# Redesigning a minibinder against an archaeal bis(5'-nucleosyl)-tetraphosphatase

The target was the asymmetrical bis(5'-nucleosyl)-tetraphosphatase of a Candidatus Woesearchaeota archaeon, or possibly one domain of it, and the binder was a 70-residue miniprotein.

Target sequence: MVKQVSSGAIIFNENNERKYLLLLKGKYFEFVKGYIEEGESEKETVKREVGEETGITEMEFVNGFREIYTFAYKWNGKLIFREVILYLIKTKIEQVNISYEHDSFKWLTYQEALNIISFKNMKEILTKANNYLDNSLNKYI

Starting binder: DYTAVDVVAIAFLALVAANALRPGEEYTVVAIYNENGERKRVIITIEVFIYDDDDYYEIRYKVKNADDDQ

This is the structural model for those sequences.
Amino acid sequence: MVKQVSSGAIIFNENNERKYLLLLKGKYFEFVKGYIEEGESEKETVKREVGEETGITEMEFVNGFREIYTFAYKWNGKLIFREVILYLIKTKIEQVNISYEHDSFKWLTYQEALNIISFKNMKEILTKANNYLDNSLNKYI
Amino acid sequence: DYTAVDVVAIAFLALVAANALRPGEEYTVVAIYNENGERKRVIITIEVFIYDDDDYYEIRYKVKNADDDQ
């Protein structure tokens, strides 16, 4: 088994109602993520992967949000275990230029995103993010 | 040093290697390990869901401190 650590982000805008960015890879919608490269911090990885996977280069990290989810998959006869460290990022940029690694993207409301996500652990983290944003007394002040 | 996620990874591997993984079942591990120079004693509960003909595993876990007496 190979354990690999990734970092990524839940990306949202509030240009109108709040919408979250999800990317389709194969059968599943996912958040932006990628492996942490040698010498990179978690947040440096997030900035690089968001730019590479979406073309979005202007973003603001939401303070105090850092969540972890895990999954495993088989690849070339090996079992790969991934730890994904997720941050929460606000952008005003709605234009998305997906990389060849993804098939499409959607900007979705909270409820739409909950409906389209397949995995319970990802739904749980999205719910934590949405609640975090709704309950912040200091946001936007 | 280890993290709780390292313990989860090791426990998951052991379940797979033993052919003991049952989808939707909850597995409990009591672990003692060092993290950042601090000794941790935790109870980790693991639940696994299997997709794509056993090619993809969703792993959910919870960590509780197994409090020491003071």

All structures and changes in binding described here were predicted by computer, and none was measured experimentally.

## The site

The binder's third strand paired with a target strand through backbone hydrogen bonds to target T70, A72 and K74. On one side, the binder's first helix lay across target L79 and F81 and reached target M1 and K3. On the other, binder side chains met target F119, K120, N121 and E124.

Each round was built on, and compared with, the best design so far, called the reference. Residues belong to the binder unless marked as the target's.

## Round 1: V5T/D54G

V5, in the helix, rested against target F81 and E83, while loop residue D54 made a backbone hydrogen bond to target K74. With V5T/D54G, predicted affinity increased, and the variant became the reference.

T5 hydrogen-bonded to target K3 and E83, and G54 kept the backbone bond. T3 also reached target K3, and L13 met target L79. A hydroxyl plausibly suits those charged neighbors of position 5, although neither substitution was tested alone.

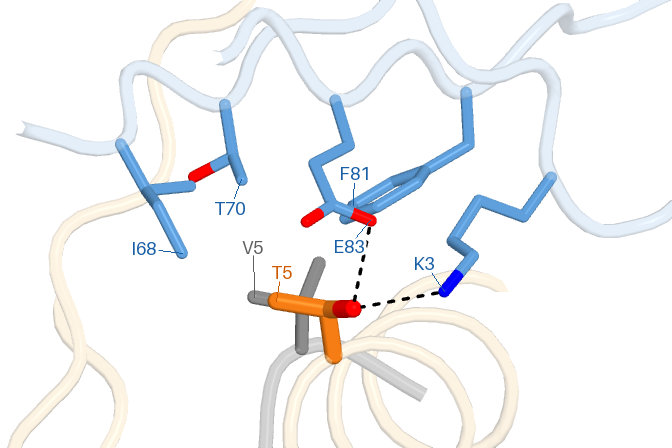
V5T beside target K3, F81 and E83, with the old side chain gray, the new one orange and target residues blue. Each close-up shows one of several predicted models, with close polar atoms joined by dashes; a bond that most other predictions lack is treated as absent in the text.

## Round 2: V16I/E58D

Helix residue V16 touched target L79. E58, on the third strand, contacted target Y69 and F119 and hydrogen-bonded to the backbone of target K120, N121 and M122. The V16I/E58D variant was predicted to be much the weaker binder.

I16 made no stable contact, and D58 lost target Y69, F119 and M122. Aspartate keeps the charge but is one carbon shorter, which may place its carboxylate less well.

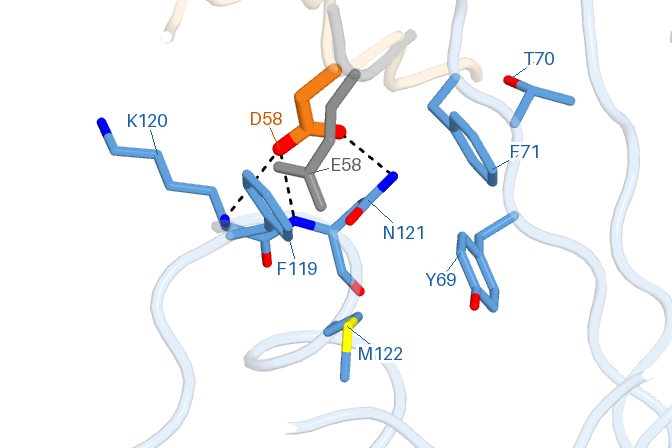
E58D among target Y69, F119, K120, N121 and M122.

## Round 3: E58F/Y61T

This pair replaced E58, with its bonds to the target backbone, and Y61, which only grazed target I68 and T70 from the same strand. The computed verdict was a severely impaired binder.

The complex could not be modelled reliably, so no contacts explain the result. Loss of the carboxylate is one candidate cause.

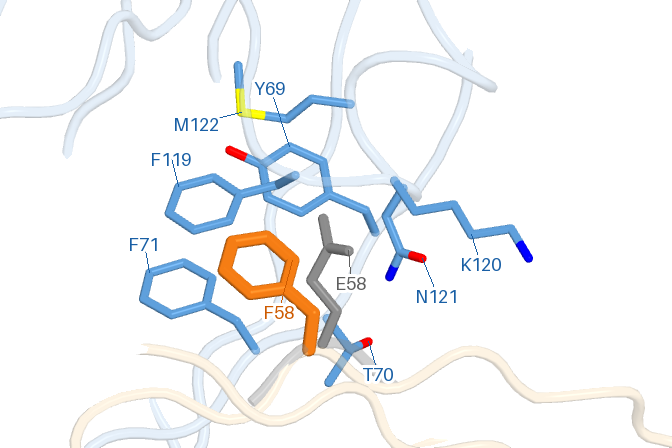
E58F with target Y69, F71, F119 and N121.

## Round 4: E25K/E58D

The backbone-binding E58 was shortened again, this time alongside a charge reversal at E25, a loop residue with no lasting target contact. The prediction was a regression from the reference.

K25 stayed off the target. D58 touched target F119 and N121, but kept a backbone bond only to target K120. Setbacks with two different partner substitutions suggest that glutamate's length matters.

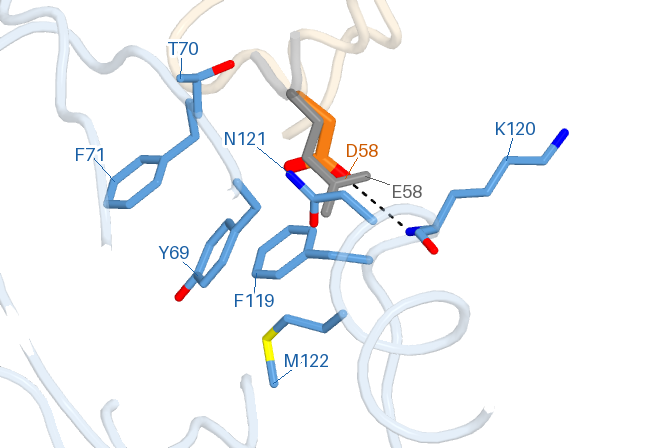
E58D near target F119, K120, N121 and M122.

## Round 5: D6L/D55S

D6, in the helix, formed a salt bridge with target K3, and D55 paired its backbone with target K74. Introducing D6L/D55S was predicted to lower binding.

S55 preserved the pairing, but L6 merely brushed target M1. Hydrogen bonds from T3 to target K3 and from I59 to target T70 were lost, though Y61 gained one to target E83. The missing salt bridge is a likely contributor.

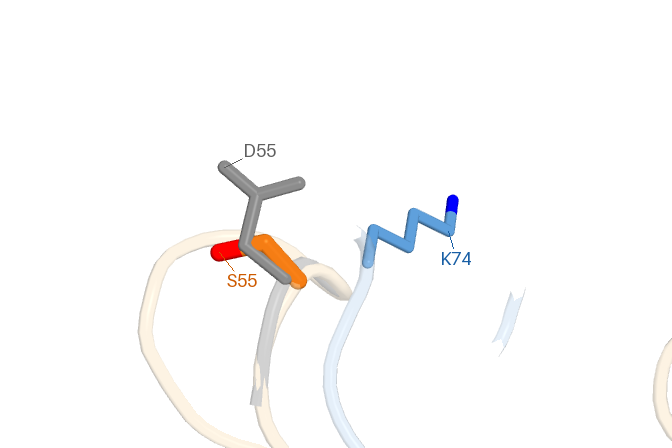
D55S opposite target K74.

## Round 6: I59S/R60Y

On the third strand, I59 paired with target T70 and nestled against target F71 and F81, while R60 formed a salt bridge with target E124. Following I59S/R60Y, the design was expected to bind far less tightly.

No dependable bound arrangement emerged. Removing a hydrophobic anchor and a charge pair together may have undermined the strand's docking.

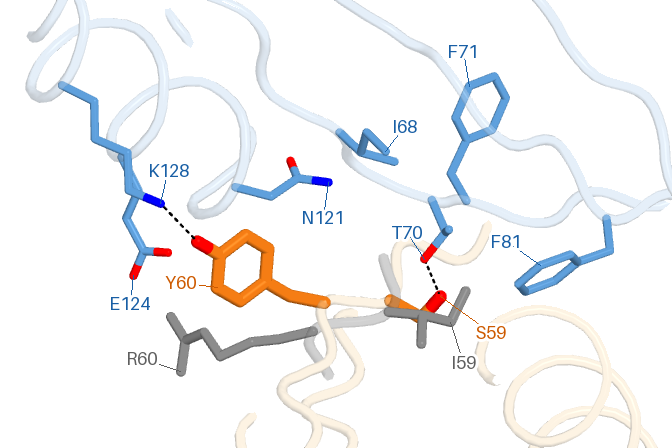
I59S/R60Y with target T70, F71, F81, N121 and E124.

## Round 7: L13F/N65D

Helix residue L13 leaned on target L79, whereas N65, late in the third strand, had no stable partner on the target. With L13F/N65D, modelled affinity rose, and both substitutions were carried forward.

F13 spanned target M1, L79 and F81, and I10 now touched target M1, although T3 lost its hydrogen bond. D65 remained out of contact, so broader hydrophobic coverage by the ring is the likelier explanation.

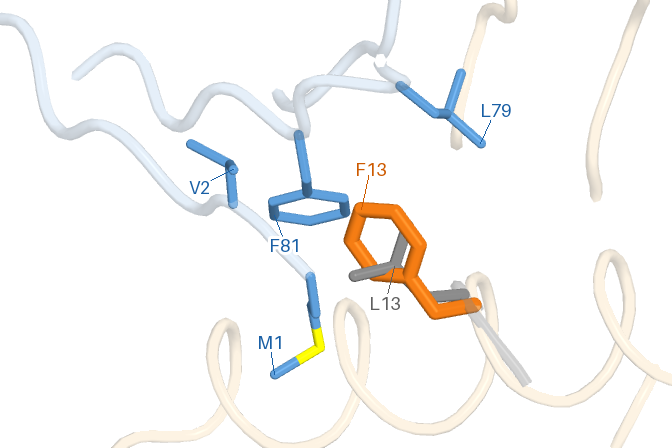
L13F against target M1, L79 and F81.

## Round 8: A9M/I10F

In the helix, A9 sat on target F81 and I10 on target M1. The A9M/I10F variant was computed to be neither clearly stronger nor weaker, so the reference stood.

M9 added contacts with target M1 and K3, F10 stayed on target M1, and Y61 slipped off target T70. The extra bulk brought no evident net benefit.

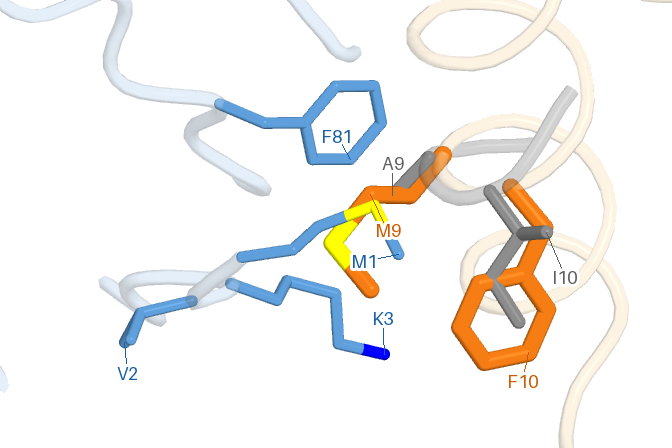
A9M/I10F beside target M1, K3 and F81.

## Round 9: Y51F/A66L

Y51, on the second strand, lay against target F119, and loop residue A66 made no steady contact. The predicted verdict on Y51F/A66L was an improved binder, which became the reference.

F51 still met target F119, and L66 stayed off the target, so the contacts do not explain the gain. A ring without its hydroxyl may better suit that nonpolar neighbor, but an indirect effect of L66 is also possible.

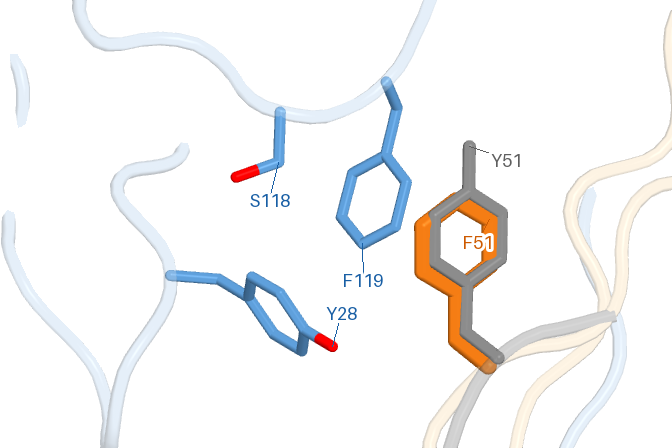
Y51F near target Y28, S118 and F119.

## Round 10: A9I/F51Q

A9 touched target F81, and F51 touched target F119. For A9I/F51Q, the computed result was a large regression.

I9 reached target M1 and K3 as well, and Q51 remained against target F119, but T5 lost its bond to target K3 and its packing against target T70 and E83. Branched isoleucine might have shifted the helix, or glutamine might be a poor replacement for an aromatic ring.

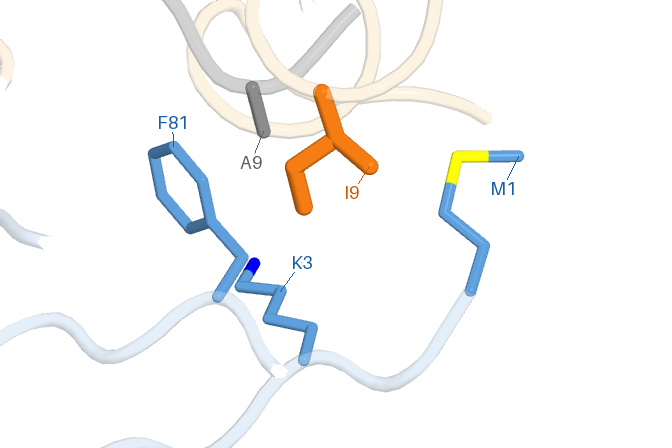
A9I with target M1, K3 and F81.

## Round 11: A9M/I32T

A9, on target F81, was changed together with I32, a first-strand residue lacking stable target contact. Introducing A9M/I32T was predicted to leave binding about the same, and the reference was kept.

M9 again spread over target M1, K3 and F81, while T32 gained no partner. As in round 8, flexible methionine appeared to be tolerated without helping.

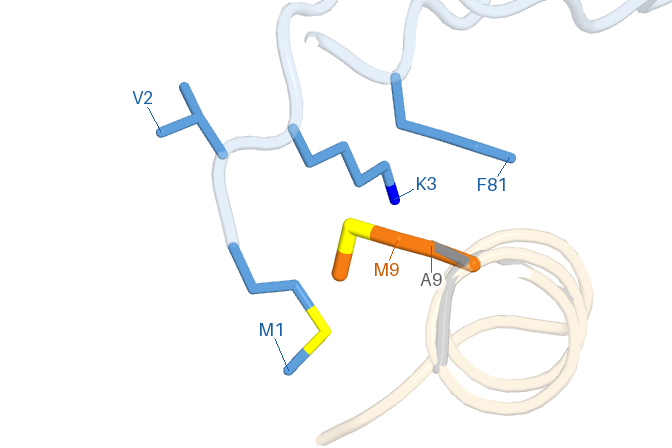
A9M beside target M1, V2, K3 and F81.

## Round 12: D6W/E58W

D6 paired with the charge of target K3, and in this reference E58 bonded to the backbone of target K120 and N121. Following D6W/E58W, binding was expected to be much weaker.

W6 lay against target K3, and W58 touched target Y69, F71, F119, N121 and M122. The salt bridge and those backbone bonds were gone, as was the bond from T5 to target K3. Broad packing apparently could not replace these polar interactions.

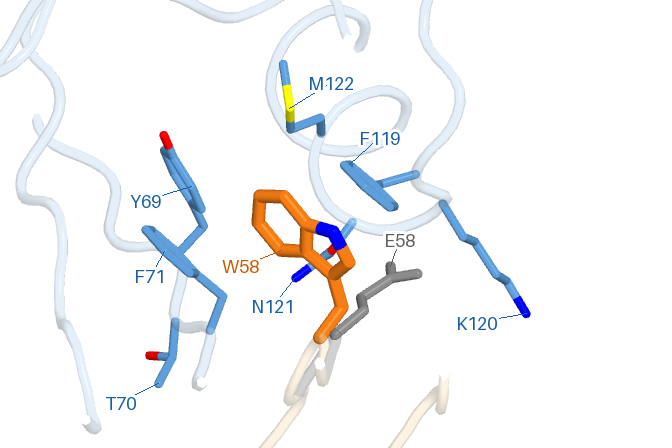
E58W among target Y69, F71, F119, N121 and M122.

## Round 13: F12W/D55K

Helix residue F12 covered target A72 and L79, and D55 paired with target K74. With F12W/D55K, predicted affinity fell sharply.

W12 added target F81 and K55 kept the pairing, but G54 lost its bond to target K74, D52 its packing against target Y28, and Y57 its contact with target L79. The larger ring may have crowded the interface, or K55 may have been repelled by target K74.

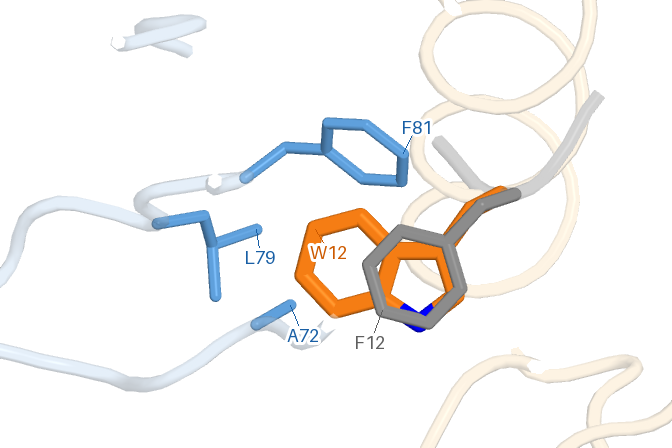
F12W against target A72, L79 and F81.

## Round 14: I59L/R60S

I59 lay against target T70, F71 and F81, and R60 contacted target K120, N121 and E124. The I59L/R60S variant was modelled as the weaker binder.

L59 kept the packing and strand pairing but lost a backbone bond to target N121, and S60 no longer engaged the target. The lost salt bridge to target E124 probably contributed. The drop was smaller than in round 6, consistent with a benefit from keeping position 59 hydrophobic.

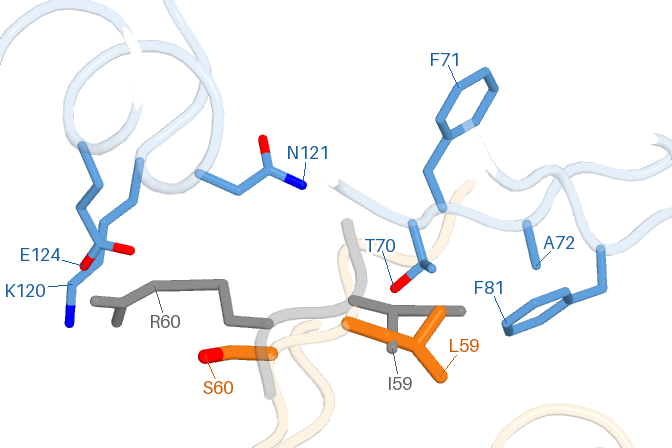
I59L/R60S with target T70, F71, F81, N121 and E124.

## Round 15: F12Q/Y56W

F12 rested on target A72 and L79, and Y56, in the third strand, on target F71 and F119. The computed verdict on F12Q/Y56W was a greatly impaired binder.

Its placement was too uncertain to read contacts from. A polar residue on a hydrophobic patch, an oversized ring at position 56, or both could be responsible.

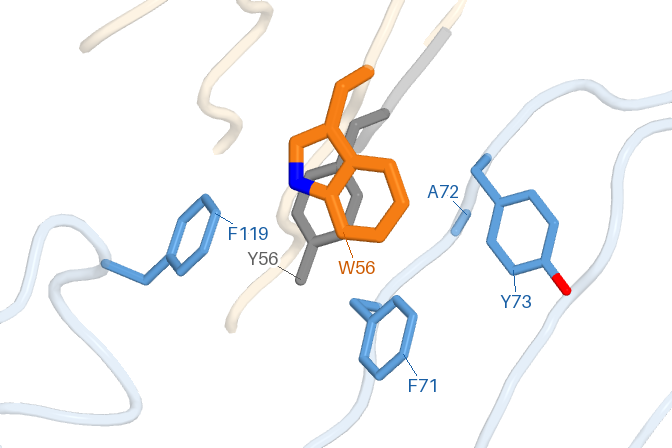
Y56W near target F71, Y73 and F119.

## Round 16: F13L/E58L

F13 covered target M1, L79 and F81, while E58 held the backbone of target K120 and N121. F13L/E58L was predicted to fall far behind the reference.

L13 no longer reached target F81. L58 touched target F119 and N121, but its side chain could accept no hydrogen bonds. Either loss may have mattered.

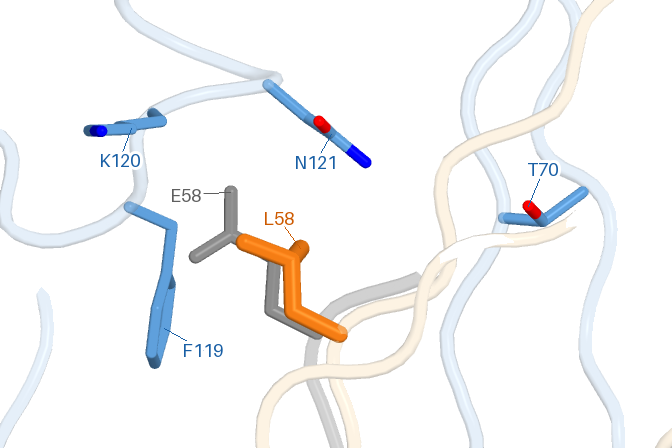
E58L beside target F119, K120 and N121.

## The resulting design

The best design came from round 9 and carried V5T/L13F/Y51F/D54G/N65D/A66L. It was predicted to bind far better than the starting binder, with a confidently modelled interface.

Final binder: DYTATDVVAIAFFALVAANALRPGEEYTVVAIYNENGERKRVIITIEVFIFDDGDYYEIRYKVKDLDDDQ

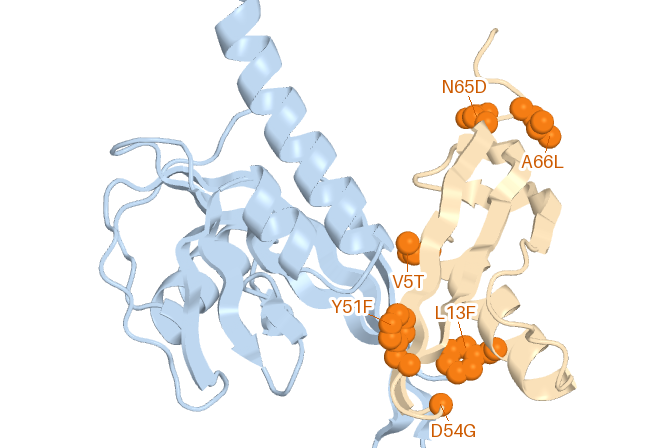
The final complex, with the target pale blue, the binder pale orange and side chains that differ from the start as orange spheres.

## What this target wants from a binder

The predictions favor a binder strand paired with target T70, A72 and K74 through positions 59, 57 and 55. Along it, they favor glutamate at 58 to reach the backbone of target K120 and N121, isoleucine at 59 against target F71 and F81, and arginine at 60 facing target E124. Every variant that replaced E58 fared worse, although each carried a second substitution.

On the helix, the favored pattern is threonine at 5 and aspartate at 6 near target K3, alanine or methionine at 9, and phenylalanines at 12 and 13 around target L79. Aromatic residues at 51 and 56 flank target F119, and D52 pairs with target K27.

The predictions argue against giving up the salt bridges at 6 and 60 or putting polar side chains at 12, 51 or 59. They also discourage adding bulk merely to gain contacts, since every variant that introduced tryptophan was predicted to bind much more weakly.